Engineer: What is the target, and where is the site?

Analyst: It's a bacterial PIN domain-containing protein. The site is a mostly helical surface rich in positive charge, bordered by a short strand.

Engineer: The target sequence is MSVPCAPAAAELPPAIVLDTHVLLDWLVFRDARLRPLEAALVAGHLRWIAVPAMRDEWDAVLARGVGADRGVAAADVDAAWARHVHWHAPTPEAVGLRHRCSDPSDQKFIDLALHAGARWLLSRDRAVLKLARRARPFGVEITTPETWSARLGLP

The starting minibinder is MSEEERLEERFRELERRPDFRRLLQQFMERVRRRRGGDVSVDDLDEDEFDDLKDFLDDNLGDFFFEPFQDVYGDEEYTERFREFLSRQQ

Folding the sequences together gives this model.
Amino acid sequence: MSVPCAPAAAELPPAIVLDTHVLLDWLVFRDARLRPLEAALVAGHLRWIAVPAMRDEWDAVLARGVGADRGVAAADVDAAWARHVHWHAPTPEAVGLRHRCSDPSDQKFIDLALHAGARWLLSRDRAVLKLARRARPFGVEITTPETWSARLGLP
Amino acid sequence: MSEEERLEERFRELERRPDFRRLLQQFMERVRRRRGGDVSVDDLDEDEFDDLKDFLDDNLGDFFFEPFQDVYGDEEYTERFREFLSRQQ
């Protein structure tokens, strides 16, 4: 797998979709395993794409108190999203590649990755990861952050 | 410890579970009954192999899922896991 740095002919770096758990690990819990992701985003080697429903889910999760003991200020969350995110219009449901779990809220990550042609979807969700083989013909690699960084030779 | 050594240790931990071989045999019996013939792990198609991984996850839970997450998203790990399971028959 080549480094995500765009070839000279490409207009945009490859796109990546992040599920809510990965986002929490990165922005709230500051898990060191997400440092390679952040470095790639800062360097302009990747585009994190999202639809508004993903921000709605993020807000709902924080409103329920997840990560409250970490003392993350709302302004810091807003700044992190504004610095890194590339907003995409809502996407239709991806036909033929449905989330197998009973939680339909994860389908939006799969839908966006397929419709926008994302290179990667990073997740820790059991049901999302189980779709990895079926997503491959669409050009989307579904995997964990640590496997993603290891495949790319990132520390 | 190398990545290969870590993977082999995870395989040995799975082998030590007394229910692991029973579960594998139970799944393979279902496939053999459905196909009407002798089938080994090497004969499983991609969908049947996904079903085996799901069966192990359902029955072993996080003991299986957490150390083996890569078998869903990484072709090399998937290949290694298929080889491991073939040795258990």

Analyst: Every structure and binding effect here comes from computation rather than experiment. Each round makes swaps in the parent, meaning the best binder so far.

Engineer: What's the verdict on aspartate 70 to methionine, glycine 73 to methionine and glutamate 83 to arginine?

Analyst: Favourable: predicted binding improves greatly, making this the parent. Glycine only grazes the target, whereas Met73 packs against its Leu129, Thr143 and Thr144, plausibly burying more nonpolar surface. Met70 trades a hydrogen bond with target Thr147 for packing, and position 83 makes no lasting contact either way. No swap can take sole credit.

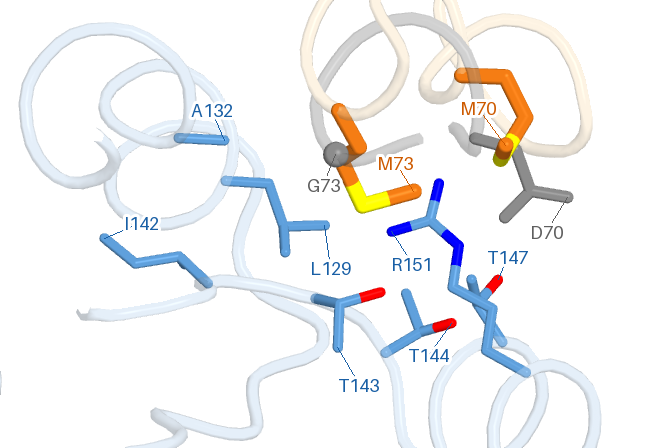
Glycine 73 and aspartate 70 to methionine near target Leu129, Thr143, Thr144 and Thr147, with old side chains gray, new ones orange and target residues blue. Dashes in these pictures mark polar contacts in a single prediction; the description keeps to bonds found in a majority of the models.

Engineer: Is tyrosine 72 to leucine an improvement?

Analyst: No, it's predicted to be a big step backward, so tyrosine stays. Both residues rest against target Lys130, although binder Asp54 loses its salt bridge to that lysine. Perhaps a broad ring fits here better than a branched chain.

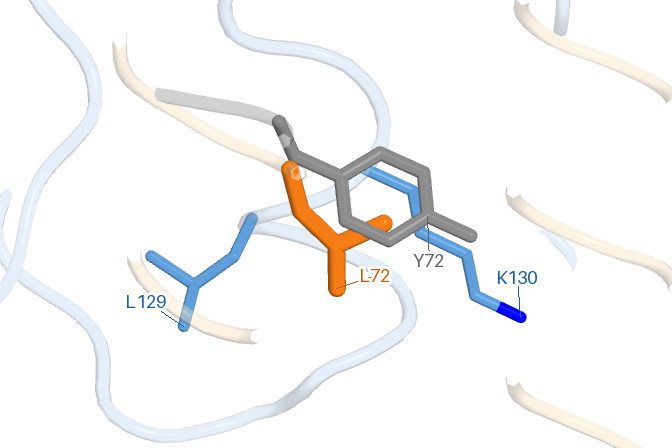
Tyrosine 72 to leucine, beside target Leu129 and Lys130.

Engineer: With glutamate 3 to tyrosine and lysine 53 to isoleucine, does the binder become less sticky?

Analyst: No, stickier in the model, and both carry forward. Neither original residue has a stable contact, and of the replacements only Ile53 brushes the target, at Arg133. Binder Asp50 and Asp54 gain salt bridges to target Arg98 and Arg134 respectively, while other bridges break. Removing a positive charge near so many arginines may help, but the swaps aren't separated.

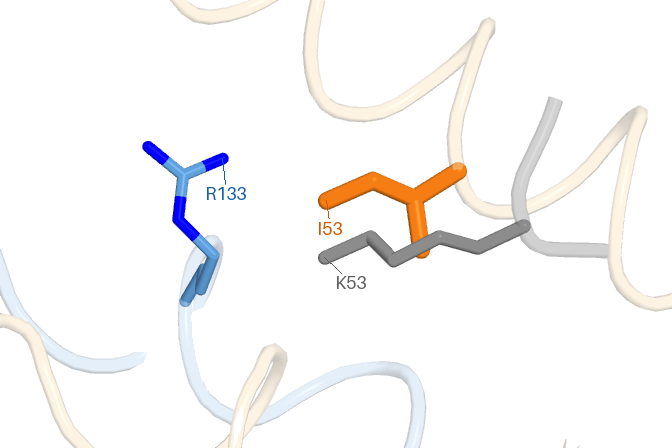
Lysine 53 to isoleucine, near target Arg133.

Engineer: Tell me what tyrosine 72 to methionine plus methionine 73 to glutamate does to affinity.

Analyst: It lowers predicted affinity sharply, so the parent stands. Met72 keeps tyrosine's contacts and also reaches target Arg133, but Glu73 gives up the packing on target Thr143 and Thr144. A charge may suit that patch poorly, though losing the ring could also contribute.

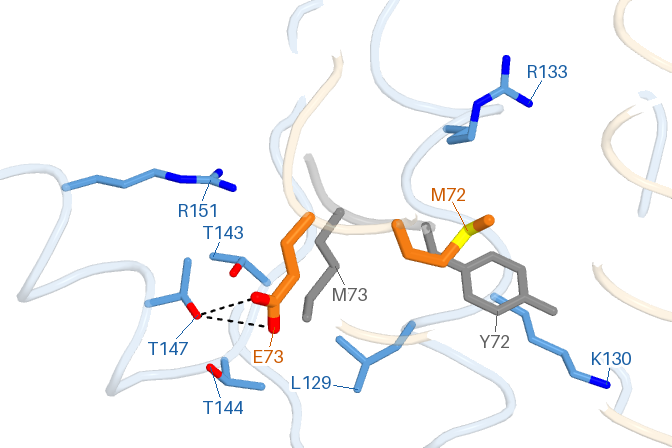
Tyrosine 72 to methionine and methionine 73 to glutamate, with target Lys130, Arg133, Thr143 and Thr144.

Engineer: What's the verdict on phenylalanine 65 to tryptophan?

Analyst: Favourable: modelled binding improves, and we keep it. Both rings lie against target Arg126, Leu129 and Lys130. The larger indole probably covers the leucine and the hydrocarbon stems of its charged neighbours more fully.

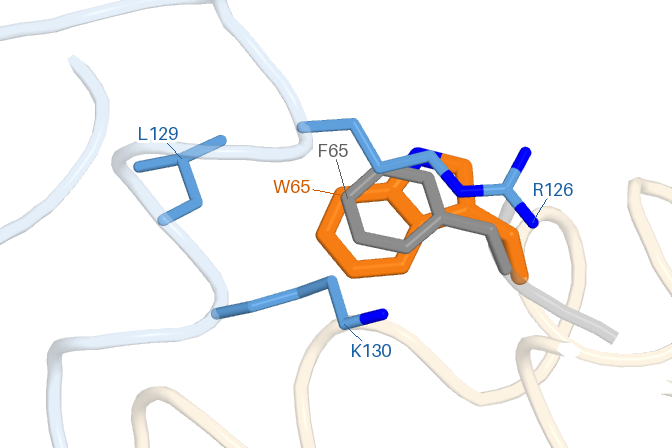
Phenylalanine 65 to tryptophan, beside target Arg126, Leu129 and Lys130.

Engineer: Does aspartate 47 to glutamine with methionine 73 to serine improve on the parent?

Analyst: No, predicted binding is much weaker, and both are dropped. Gln47 loses aspartate's salt bridge and packing with target Arg98. Little Ser73 only skims the surface, where methionine nestles against target Leu129, Thr143 and Thr144. Either loss could matter.

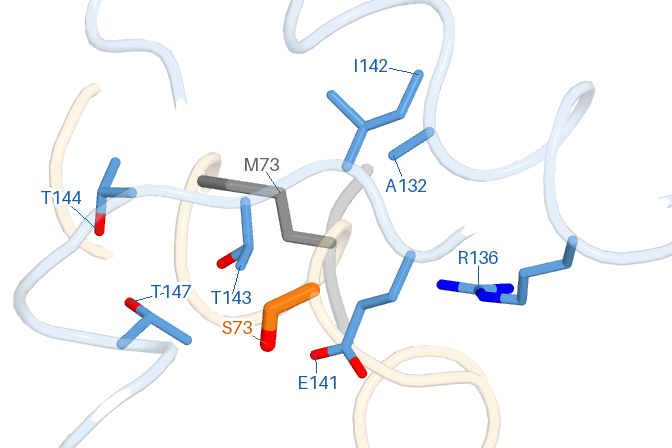
Methionine 73 to serine, near target Arg136, Ile142, Thr143 and Thr144.

Engineer: Do glutamate 46 to serine and glutamate 75 to glutamine make it less sticky?

Analyst: No, about equally sticky by prediction, so the parent stays. Ser46 replaces a salt bridge to target Arg133 with a hydrogen bond, and Gln75 lets go of target Arg136. New contacts elsewhere, including binder Asp51 pairing with target Arg98, may compensate.

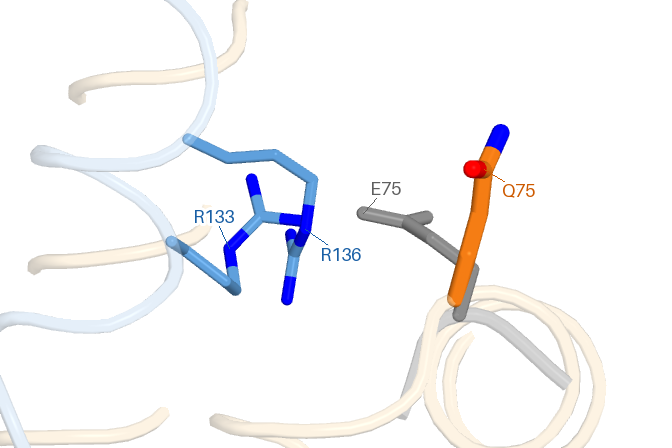
Glutamate 75 to glutamine, with target Arg133 and Arg136.

Engineer: What does tryptophan 65 to tyrosine do to affinity?

Analyst: It lowers computed affinity steeply, so tryptophan remains. Tyr65 has no lasting hold on target Arg126, Leu129 or Lys130, and binder Asp62 loses its bridge to Arg126. Since phenylalanine does pack here, the added hydroxyl may be the trouble.

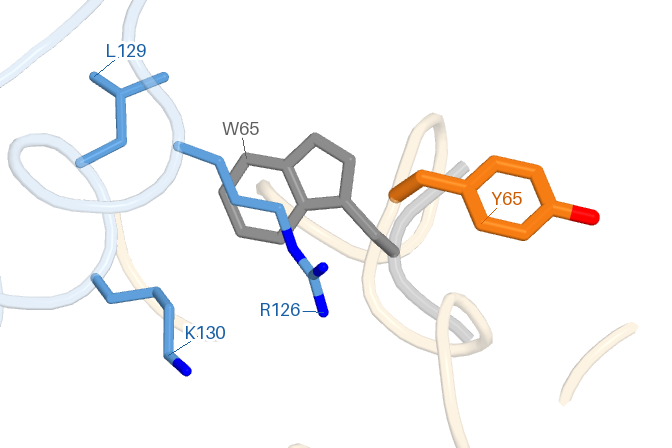
Tryptophan 65 to tyrosine, with target Arg126, Leu129 and Lys130.

Engineer: And the verdict on isoleucine 53 to alanine?

Analyst: Neutral. Predicted binding is essentially unchanged, and isoleucine stays. Alanine loses only a glancing touch on target Arg133, suggesting that bulk here contributes little.

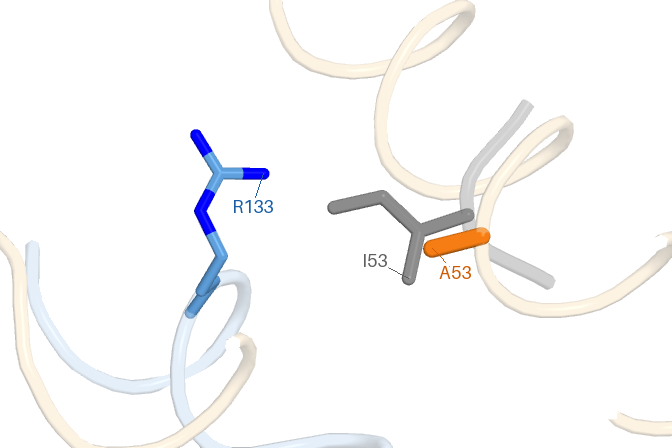
Isoleucine 53 to alanine, near target Arg133.

Engineer: Is tyrosine 72 to leucine an improvement on the current parent?

Analyst: No, it's again a large predicted setback, and is discarded. Leucine retains the packing on target Lys130 and the backbone hydrogen bond to target Arg136. This time binder Asp54 gains its bridge to Lys130, so that bridge can't account for both results. The contacts leave the drop unexplained.

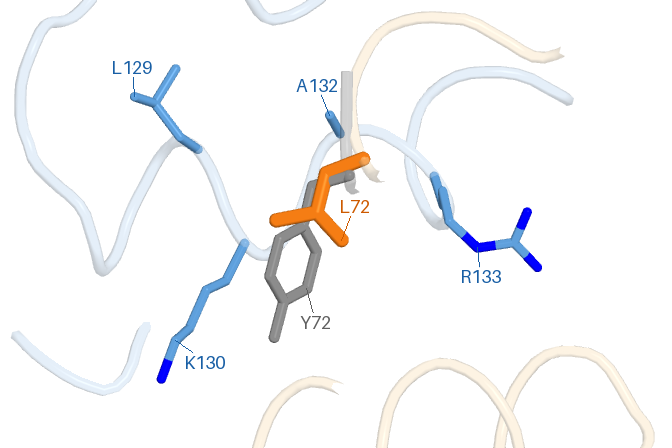
Tyrosine 72 to leucine, among target Leu129, Lys130, Ala132 and Arg133.

Engineer: Does methionine 70 to glutamine make the binder less sticky?

Analyst: No, it's modelled as about equally sticky, and methionine stays. Glutamine hydrogen-bonds to target Thr147 instead of packing against it, and either seems acceptable. That hints that Met73 mattered more in the first round.

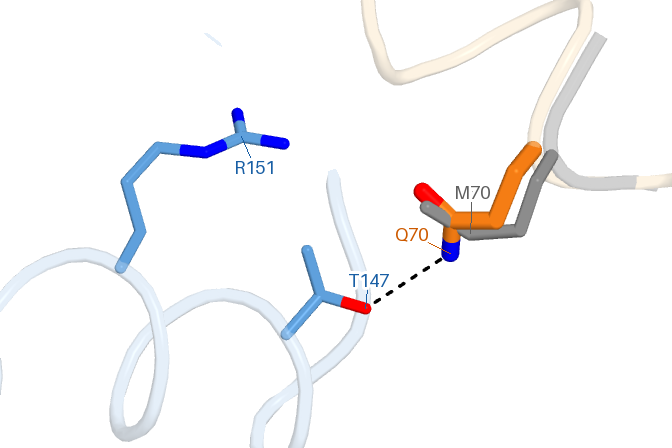
Methionine 70 to glutamine, near target Thr147 and Arg151.

Engineer: Tell me what aspartate 47 to valine does to affinity.

Analyst: It leaves predicted affinity about the same, so the parent holds. Valine gives up both the packing and the salt bridge with target Arg98. Those look dispensable, which points to Ser73 as the likelier cause of the drop alongside Gln47.

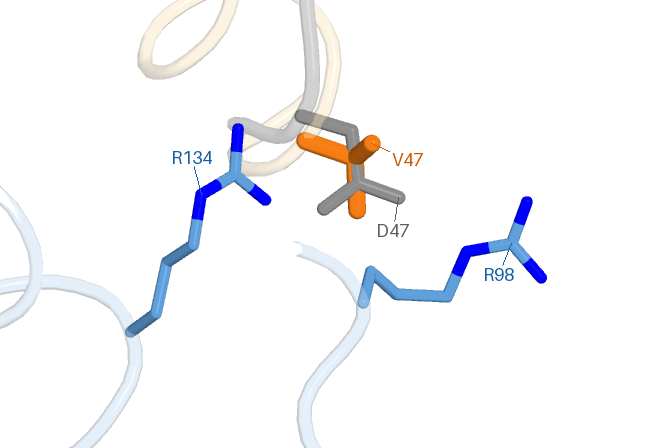
Aspartate 47 to valine, with target Arg98 and Arg134.

Engineer: What's the verdict on aspartate 57 to lysine?

Analyst: Unfavourable, with far weaker predicted binding, so it isn't kept. Aspartate bridges target Arg126 and Lys130. Lysine forfeits that and puts a positive charge beside Arg126, probably turning attraction into repulsion.

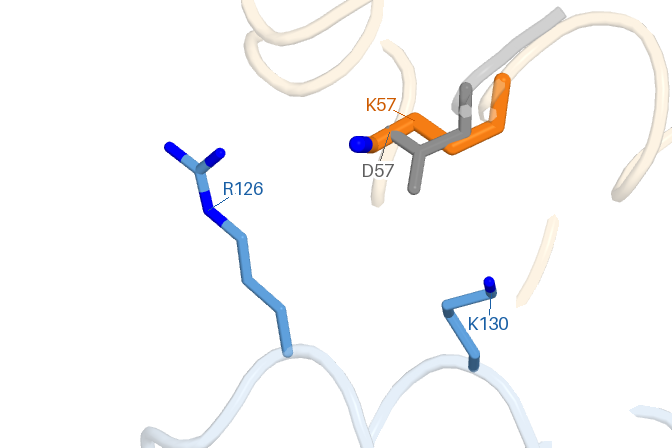
Aspartate 57 to lysine, beside target Arg126 and Lys130.

Engineer: Is tryptophan 65 to arginine an improvement?

Analyst: No, the model makes it a major step backward, and we keep tryptophan. The packing on target Arg126, Leu129 and Lys130 vanishes, as do the bridges from binder Asp47 and Asp50 to target Arg98. A flexible, positive side chain seems ill suited to a greasy patch flanked by positive charges.

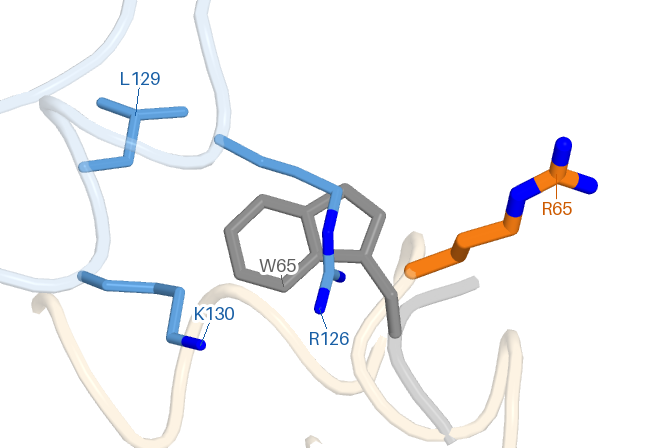
Tryptophan 65 to arginine, with target Arg126, Leu129 and Lys130.

Engineer: With threonine 78 to glutamate, does the binder become less sticky?

Analyst: No, it's predicted to be stickier, and becomes the parent. Glutamate keeps threonine's packing on target Arg133 and adds salt bridges to both Arg133 and Arg136. Its reach and negative charge likely explain the gain, although neighbouring contacts also shift.

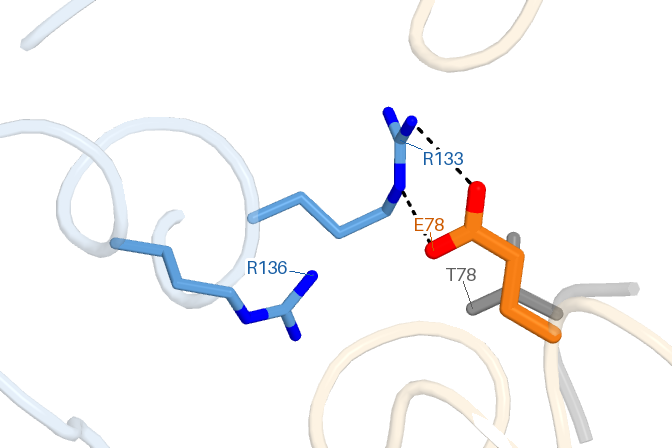
Threonine 78 to glutamate, beside target Arg133 and Arg136.

Engineer: Which design is best overall?

Analyst: That last one, carrying Tyr3, Ile53, Trp65, Met70, Met73, Glu78 and Arg83. It's predicted to bind far better than the start, with a confidently modelled interface.

Its sequence is MSYEERLEERFRELERRPDFRRLLQQFMERVRRRRGGDVSVDDLDEDEFDDLIDFLDDNLGDFFWEPFQMVYMDEEYEERFRRFLSRQQ

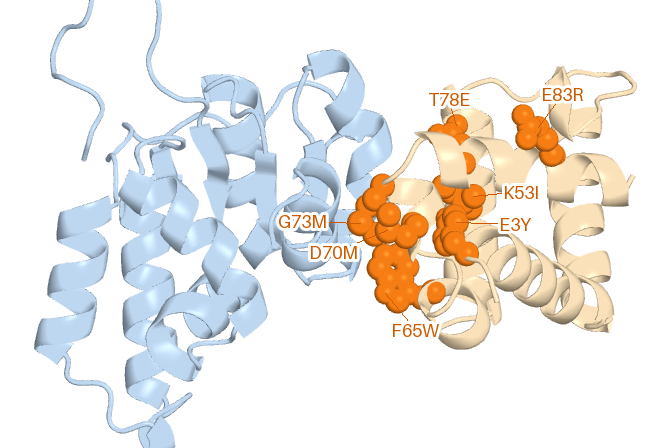
The final complex, with the target pale blue, the binder pale orange and side chains that differ from the start as orange spheres.

Engineer: So what does this target want from a binder?

Analyst: The predictions favour nonpolar packing surrounded by well-placed acids. Around target Leu129 and Lys130, they prefer tryptophan at binder position 65 and tyrosine at 72. Methionine at 73 appears to suit the patch by target Thr143, though it's never swapped alone.

They also favour binder Asp57 facing target Arg126 and Lys130, and Glu78 facing target Arg133 and Arg136. Binder Asp50, Asp54 and Asp62 form further salt bridges, but their value is untested. Positions 47, 53 and 70 tolerate the alternatives tried, as do 46 and 75 together.

The models argue against lysine at 57, tyrosine or arginine at 65, leucine at 72 and, less certainly, small or charged side chains at 73.